# Side-chain changes in a nanobody against a Flavobacteriia glutaredoxin

This site on a glutaredoxin from Flavobacteriia posed a mixed chemical problem. An exposed β-strand offered backbone groups for hydrogen bonding, while the helix beside it presented methionine, leucine and histidine next to acidic side chains. A binder had to cover the nonpolar atoms without leaving the polar ones buried and unpaired.

Target sequence: MKVVLYGKRGHAYSVAFKNYLKCTDVVFEYKDISIDEQASEHTKMLYGGALKVPTLFVNDKVYLTPTTDEFNSIIKELY

Starting nanobody (VHH): EVQLLESGGGEVQPGGSLRLSCAASGFSVEGSFLSWYRQAPGKQREWVSEILEAGSIAYAESVKGRFTISRDNAKNTLYLQMSSLRAEDTAVYYCAKYELLTPRFLELHWGQGTLVTVKP

Folding the sequences together gives this model.
């Protein structure tokens, strides 16, 4: 199982989702698109040229800008 | 059923060229959101190039000017033409199709991969 979160420092949902994942047993990677050039280019591809966050990757699934409810449901399914 | 089958990998010397193919079945490459990814040993799978539904193309900075993505709708095949290859391009290369589950949620369908080795 592989979990990656793209976020941006100073972005409320990015910080909230990162902190939530830190409080779980879920192993995840965090990429800050303001400093990670590859994650930034990948984000532009996913959002048609825009640099939107957060983006959650869970195995083969990609969740663009999930709401808090969507995020909680996705993470709960990992248990 | 969506299926992707990569081919064309092999060993090549630095500065050399290879063309990777991804034969698609169960869907049409025309109008599909398709990408190439690669995974070097011990590293994360990383995005390389994409072609969007309408035909717009993008490349990771590390491969711009050296790699060209294209598709042949008649053969239902996605290509990656690689040139000026370097040792750091050594990886298993995967083609991928993005499928919309909802307007904001996607699923990636992967091929099995083809190995590209650039000799030191």
């Amino acid at each position: 199982m592989k979990v990656v979160l793209y976020g941006k420092r100073g972005h409320a949902y990015s910080v909230a989702f990162k902190n939530y994942l830190k409080c779980t047993d879920v192993v995840f990677e965090y990429k800050d698109i303001s400093i990670d050039e590859q994650a930034s280019e990948h984000t532009k591809m996913l959002y048609g040229g825009a640099l939107k966050v957060p983006t959650l990757f869970v195995n083969d699934k990609v969740y663009l800008t999930p709401t808090t409810d969507e995020f909680n449901s996705i993470i709960k399914e990992l248990y | 059923e969506v299926q992707l089958l990569e081919s064309g990998g092999g060993e090549v010397q630095p500065g050399g060229s290879l063309r990777l193919s991804c034969a698609a079945s169960g869907f049409s490459v025309e109008g599909s959101f398709l990408s190439w990814y690669r995974q070097a040993p011990g590293k994360q799978r990383e995005w390389v190039s994409e072609i969007l539904e309408a035909g717009s193309i993008a490349y990771a900075e590390s491969v711009k000017g050296r790699f060209t993505i294209s598709r042949d709708n008649a053969k239902n095949t996605l290509y990656l033409q690689m040139s000026s290859l370097r040792a750091e391009d050594t990886a298993v290369y995967y083609c991928a199709k993005y499928e919309l589950l909802t307007p904001r949620f996607l699923e990636l369908h992967w091929g099995q991969g083809t190995l590209v080795t650039v000799k030191p």

All structures and binding outcomes here were predictions, and none was checked by experiment. Numbering is sequential along each chain and follows no antibody scheme. Residues belong to the nanobody unless marked as the target's.

In the starting model, the CDR3 backbone at R104, L106 and L108 paired with target L64, V62 and D60, respectively. Framework residues Y37, E46 and W47 met the helix running through target Q38, H42 and M45. Each step was compared with the parent sequence, meaning the best design up to that point.

## Step 1: F33→V/R104→N

F33→V/R104→N was computed to be strongly unfavorable, and the parent sequence stayed. In CDR1, F33 had only grazed target M45. In CDR3, R104 had hydrogen-bonded to the backbone of target L64 and T65 and formed a salt bridge with target E70. The variant could not be placed reliably on the target. Short, neutral asparagine probably could not replace those arginine interactions, although this step did not separate the two changes.

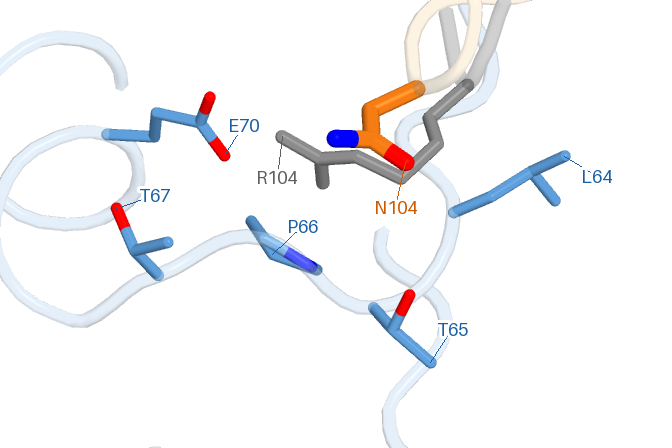
R104→N near target L64, T65, P66, T67 and E70, with the old side chain gray, the new one orange and target residues blue. Dashes in these pictures mark polar contacts in a single prediction; only those that persist from model to model count as bonds in the text.

## Step 2: F33→V/S35→F

F33→V/S35→F gave a much poorer predicted binder and was dropped. F33 had lain at the edge of target M45, and S35, also in CDR1, had no consistent partner on the target. No dependable binding geometry emerged afterward. Such light contacts did not explain the loss, but a bulky ring replacing serine may have crowded the nanobody's own binding face.

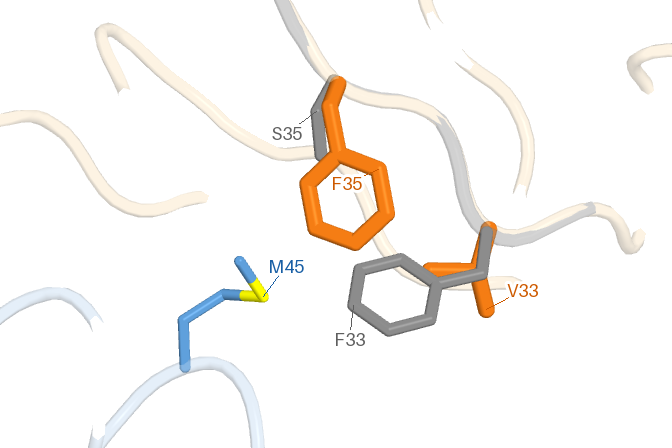
F33→V/S35→F laid onto the earlier design's pose, with target M45.

## Step 3: F105→T

F105→T was predicted to boost binding, and the variant became the parent sequence. The CDR3 phenylalanine had rested against target Y63 and E70, whereas threonine touched only the tyrosine. Elsewhere, W47 gained contact with target Q38, and E50 hydrogen-bonded to target H42. Threonine is β-branched and favors extended backbones, so it may have suited this paired strand while removing a nonpolar ring from beside a carboxylate.

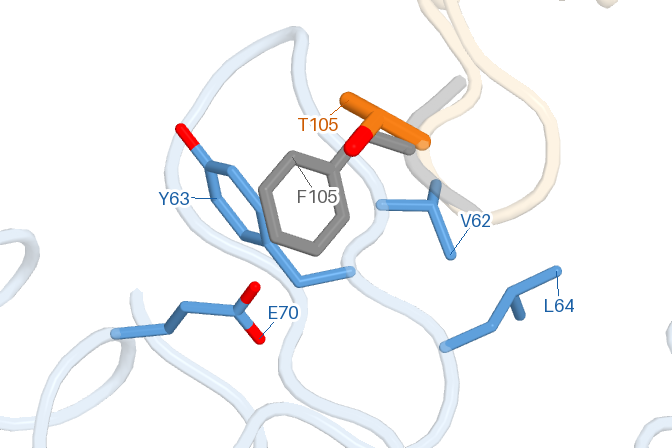
F105→T with target V62, Y63, L64 and E70.

## Step 4: L108→H

L108→H was predicted to be very harmful and was not kept. This CDR3 leucine had made a backbone hydrogen bond with target D60 and laid its side chain against target V62. With histidine, the model gave no trustworthy complex. A polar imidazole was probably a poor match for the valine surface and may have unsettled the adjoining backbone pairing.

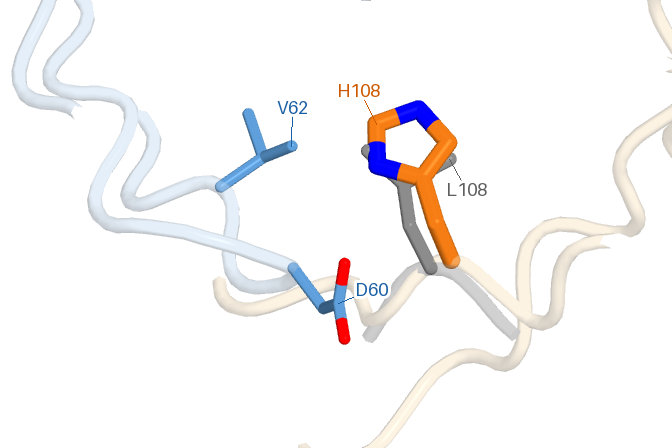
L108→H beside target D60 and V62.

## Step 5: F33→W

F33→W was computed to be roughly neutral, so the parent sequence was retained. Phenylalanine had skimmed target M45 and L46, and the larger indole made firmer contact with the leucine. However, the hydrogen bond from E50 to target H42 disappeared, which may have offset the extra nonpolar contact.

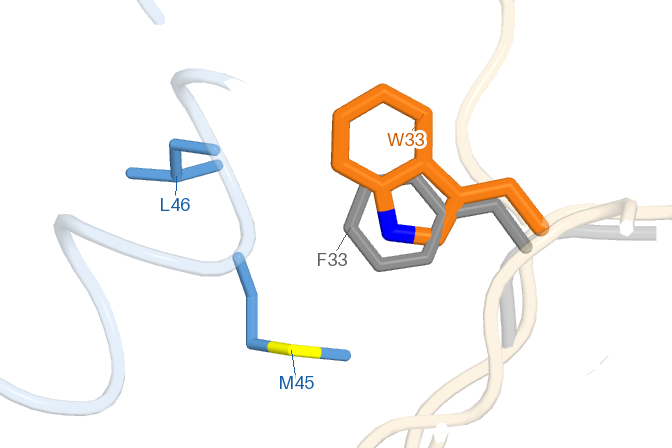
F33→W beside target M45 and L46.

## Step 6: R104→Q

R104→Q was predicted to diminish binding sharply and was discarded. Arginine had engaged both the backbone of target L64 and T65 and the carboxylate of target E70, while the glutamine variant had no reliable docked arrangement. Glutamine can donate hydrogen bonds but is shorter and uncharged, so this single change suggested that polarity alone was insufficient here.

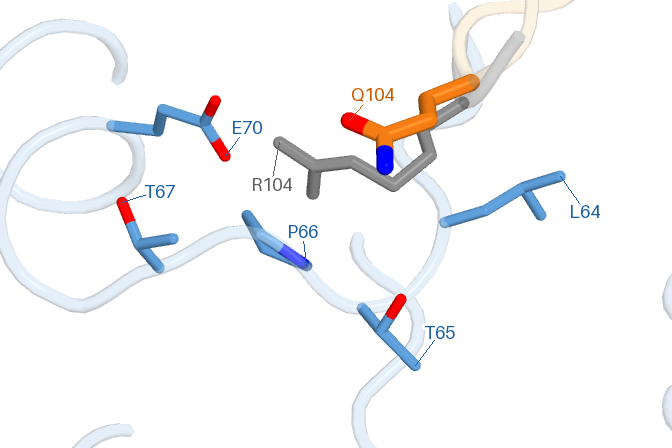
R104→Q with target L64, T65, P66, T67 and E70.

## Step 7: A58→G/L100→R

A58→G/L100→R produced a much better predicted binder, and both changes were carried forward. In CDR2, A58 had pressed against target M45, which glycine hardly reached. Position 100 in CDR3 had no persistent target contact as either leucine or arginine.

W47 gained contact with target M45, but E61 came close to the like-charged target E41, E50 lost its hydrogen bond to target H42, and L108 lost contact with target V62. These mixed shifts did not readily explain so large a gain. Removing the methyl may have let the methionine settle against W47, and arginine may have suited an exposed position better than leucine, but neither change was tested alone.

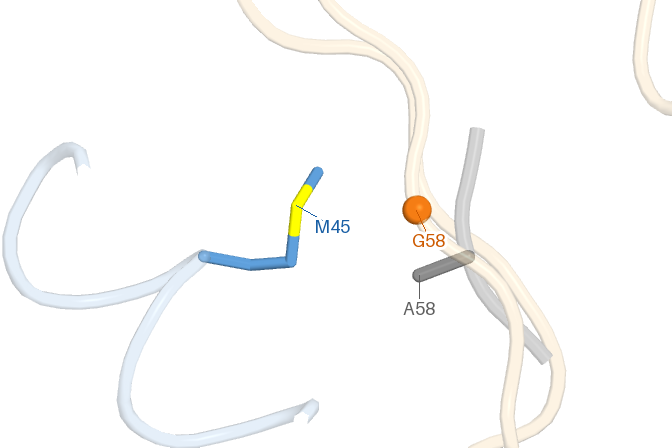
A58→G beside target M45.

## Step 8: F33→W

F33→W, now made alongside G58 and R100, was computed to be favorable and joined the parent sequence. Again, glancing contact with target M45 and L46 gave way to firmer contact with the leucine, and L106 also reached target L64. This time there was no hydrogen bond between E50 and target H42 to lose, a possible reason why a previously neutral change helped in this background.

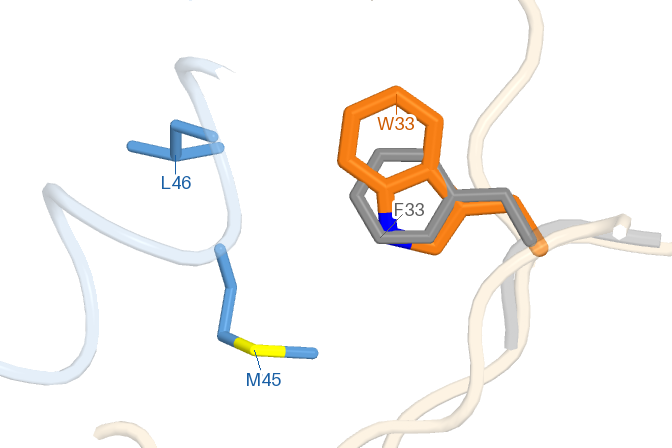
F33→W with target M45 and L46.

## Step 9: R104→I

R104→I made a poorer predicted binder and was set aside. Isoleucine preserved the main-chain pairing with target L64 and touched target E70, but the salt bridge and the additional hydrogen bonds to the backbone of target L64 and T65 were gone. Its preference for strands may explain why it fared less badly than glutamine, although the parent sequences differed. Neither replacement supplied arginine's charge and reach.

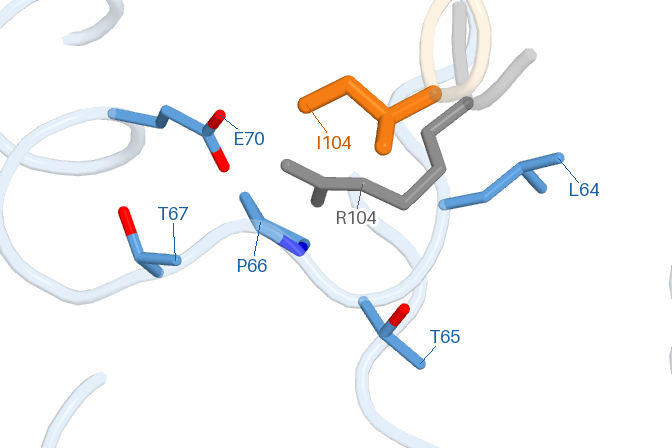
R104→I near target L64, T65, P66, T67 and E70.

## Step 10: S56→F/I57→V

S56→F/I57→V was predicted to be harmless, but it offered no clear gain and was not adopted. Both CDR2 positions only brushed target M45, before and after. Even the added aromatic ring made no substantial contact, suggesting that these residues lay on the rim of the interface.

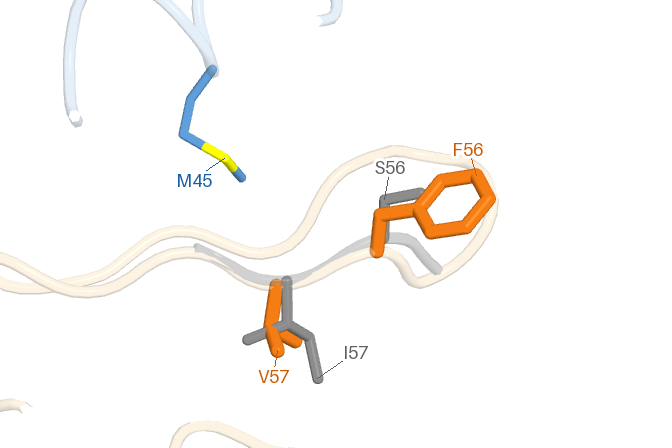
S56→F/I57→V near target M45.

## Step 11: L101→E/L106→V

The CDR3 pair L101→E/L106→V was computed to be unfavorable, leaving the parent sequence in place. Glutamate kept leucine's contact with target K61 and added a salt bridge, but E107 lost its own bridge to that lysine. V106 maintained backbone pairing with target V62 while giving up side-chain contact with target V62 and L64, and Y98 lost contact with target L46. The variant seemed to have exchanged one ion pair for another while shedding nonpolar packing.

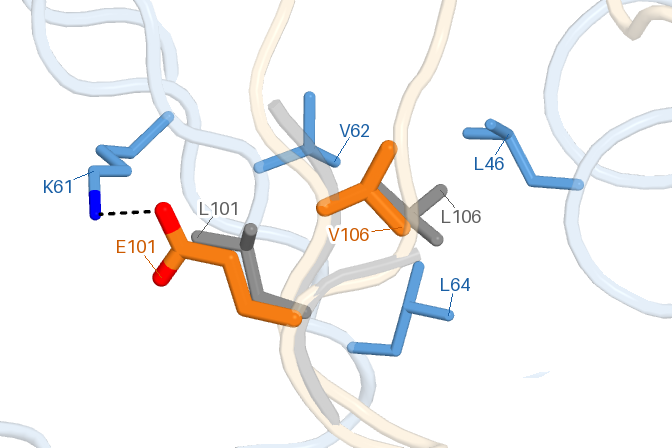
L101→E/L106→V with target L46, K61, V62 and L64.

## Step 12: W33→F/Y98→L

W33→F/Y98→L was predicted to diminish binding greatly and was rejected. Phenylalanine still met target L46, as tryptophan had. In CDR3, Y98 had hydrogen-bonded to target H42 and leaned on target L46, whereas leucine lost the bond and scarcely reached that side chain.

Hydrogen bonds from E46 and S62 to target Q38 also vanished, as did contact between L106 and target L64. New interactions, including hydrogen bonds from R45 to target K2 and E50 to target H42, did not compensate. Undoing step 8 probably explained part of the loss, and removing tyrosine's ring and hydroxyl the remainder.

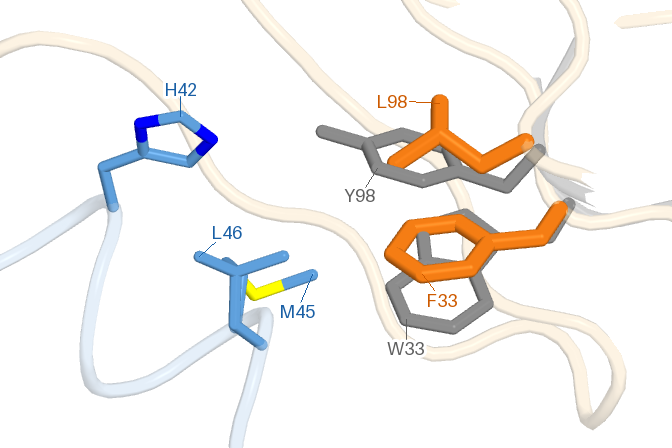
W33→F/Y98→L with target H42, M45 and L46.

## Step 13: S32→I/W33→F

S32→I/W33→F yielded a far poorer predicted binder and was not retained. Neither residue at position 32 made lasting target contact, and position 33 still touched target L46. Farther away, Y37 lost its hydrogen bond and packing with target H42, and E46 lost its bond to target Q38, while R45 and E50 gained bonds to target K2 and H42, respectively. Beyond the cost of removing tryptophan, isoleucine may have shifted CDR1 and disturbed the framework's fit against the helix.

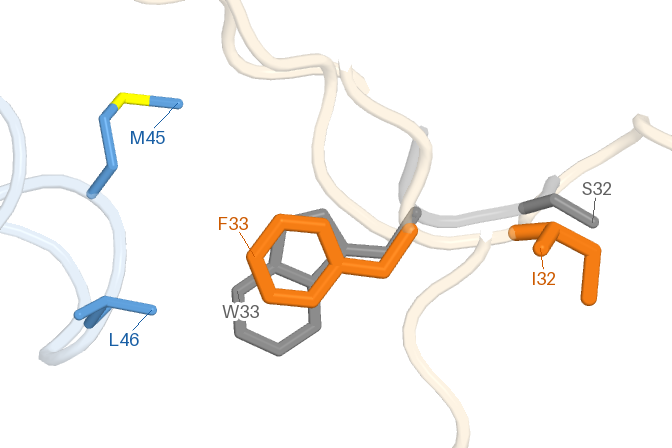
S32→I/W33→F with target M45 and L46.

## Step 14: E107→W

E107→W left predicted binding about the same, and the parent sequence kept its CDR3 glutamate. Tryptophan lay against target D60 and K61 as glutamate had, but could not form the salt bridge, and L101 lost contact with that lysine. Either the ion pair contributed little, as is common near solvent, or the broad indole made up for it.

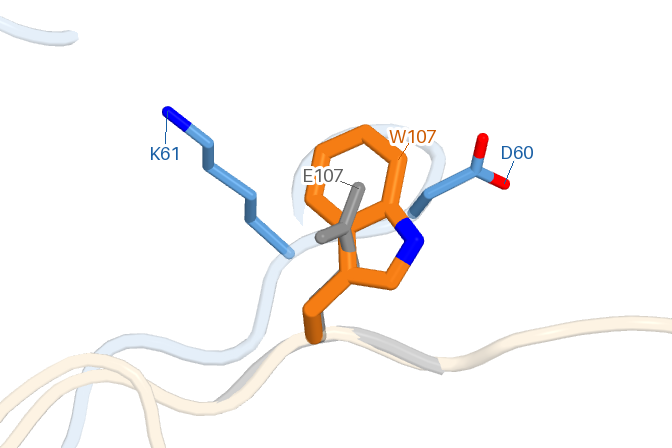
E107→W beside target D60 and K61.

## Step 15: S56→V

S56→V was computed to be neutral and was not carried forward. Valine, like serine, made only marginal contact with target M45. Together with the phenylalanine in step 10, this suggested that extra nonpolar bulk at this CDR2 position found little to cover.

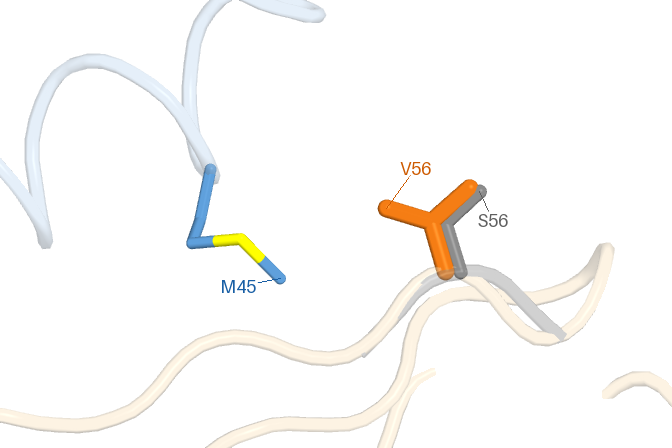
S56→V near target M45.

## Step 16: Y59→N

Y59→N was predicted to be harmless, without displacing the parent sequence. Both tyrosine and asparagine lay just within reach of target E41, and R104 gained some packing against target L64. The tolerance for a much smaller residue implied that this CDR2 ring added little to the interface.

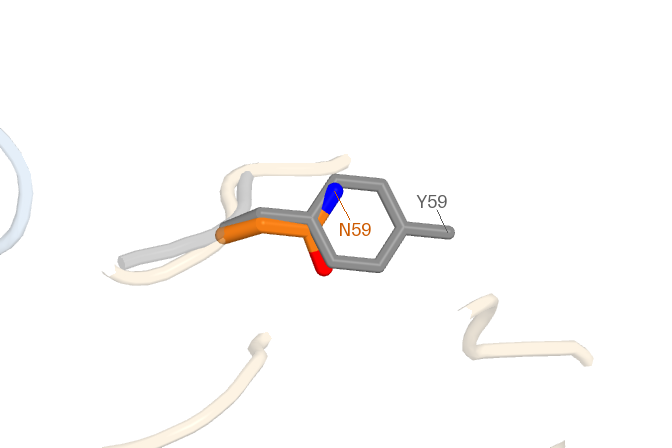
Y59→N, with no target residue close enough to be drawn.

## Step 17: L52→V/Y59→W

L52→V/Y59→W gave a comparable predicted binder, so neither CDR2 change was kept. Shortening L52 reduced its contact with target M45 to a light touch, and tryptophan remained as peripheral to target E41 as tyrosine had been. R104 gained packing against target L64, while S62 lost its hydrogen bond to target Q38. Neither that bond nor the full leucine contact appeared essential.

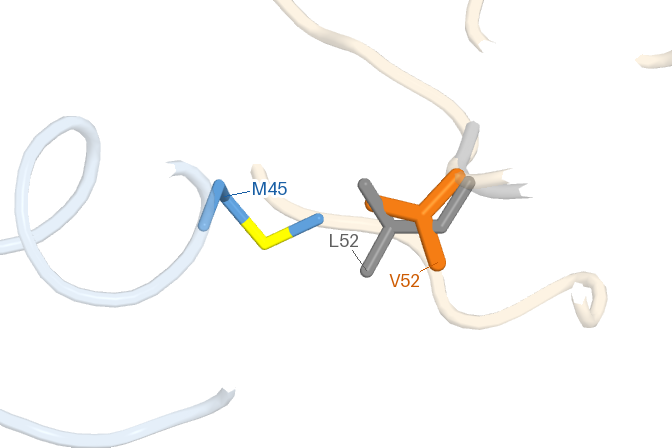
L52→V beside target M45.

## Step 18: L106→Y/L108→I

L106→Y/L108→I was computed to be highly unfavorable and was dropped. The backbone bonds to target V62 and D60 survived. Y106 still touched target L64 but lost leucine's packing against target V62, while I108 kept its contact with that valine and added one with target D60.

Elsewhere, Y37 stopped packing against target H42, S62 lost its bond to target Q38, and E107 lost packing against target K61. The altered side-chain shapes may have disturbed the wider fit, though the cost could not be assigned to either change alone.

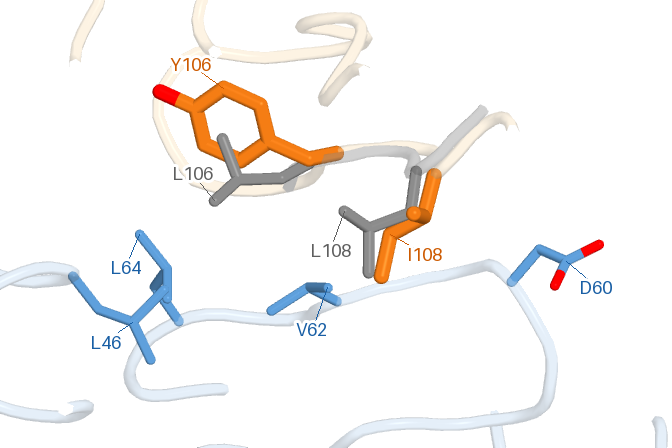
L106→Y/L108→I with target L46, D60, V62 and L64.

## The resulting design and what the predictions favored

The best design in the series was the step 8 variant, carrying F33→W/A58→G/L100→R/F105→T. It was a far better predicted binder than the start, with a confidently modelled interface.

Final sequence: EVQLLESGGGEVQPGGSLRLSCAASGFSVEGSWLSWYRQAPGKQREWVSEILEAGSIGYAESVKGRFTISRDNAKNTLYLQMSSLRAEDTAVYYCAKYERLTPRTLELHWGQGTLVTVKP

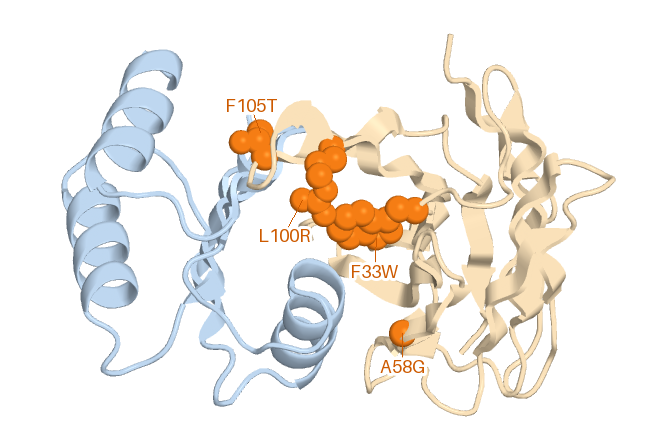
The whole final complex, with the target pale blue, the nanobody pale orange and side chains that differ from the start as orange spheres.

Along the target's strand, the predictions favored an extended CDR3 with backbone pairing at positions 104, 106 and 108. Pairing alone was insufficient, since it survived in several poorer variants. The preferred side chains were arginine at 104 to reach target E70 and the nearby backbone, threonine over phenylalanine at 105, and leucines at 106 and 108 to cover the nonpolar surface around target V62.

Against the helix, the favored designs used aromatic residues: Y37 and Y98 hydrogen-bonded to target H42, W47 covered target M45, and W33 and Y98 met target L46. Tryptophan at 33 helped only once G58 and R100 were present, and those two were supported only as a pair. Positions 52, 56, 57, 59 and 107 tolerated the replacements tried without clear benefit.

The predictions argued most directly against a neutral residue at 104 and histidine at 108. Evidence from paired changes also discouraged reshaping the leucines at 106 and 108, replacing Y98 with leucine, or adding bulk at 32 or 35 while shrinking the side chain at 33.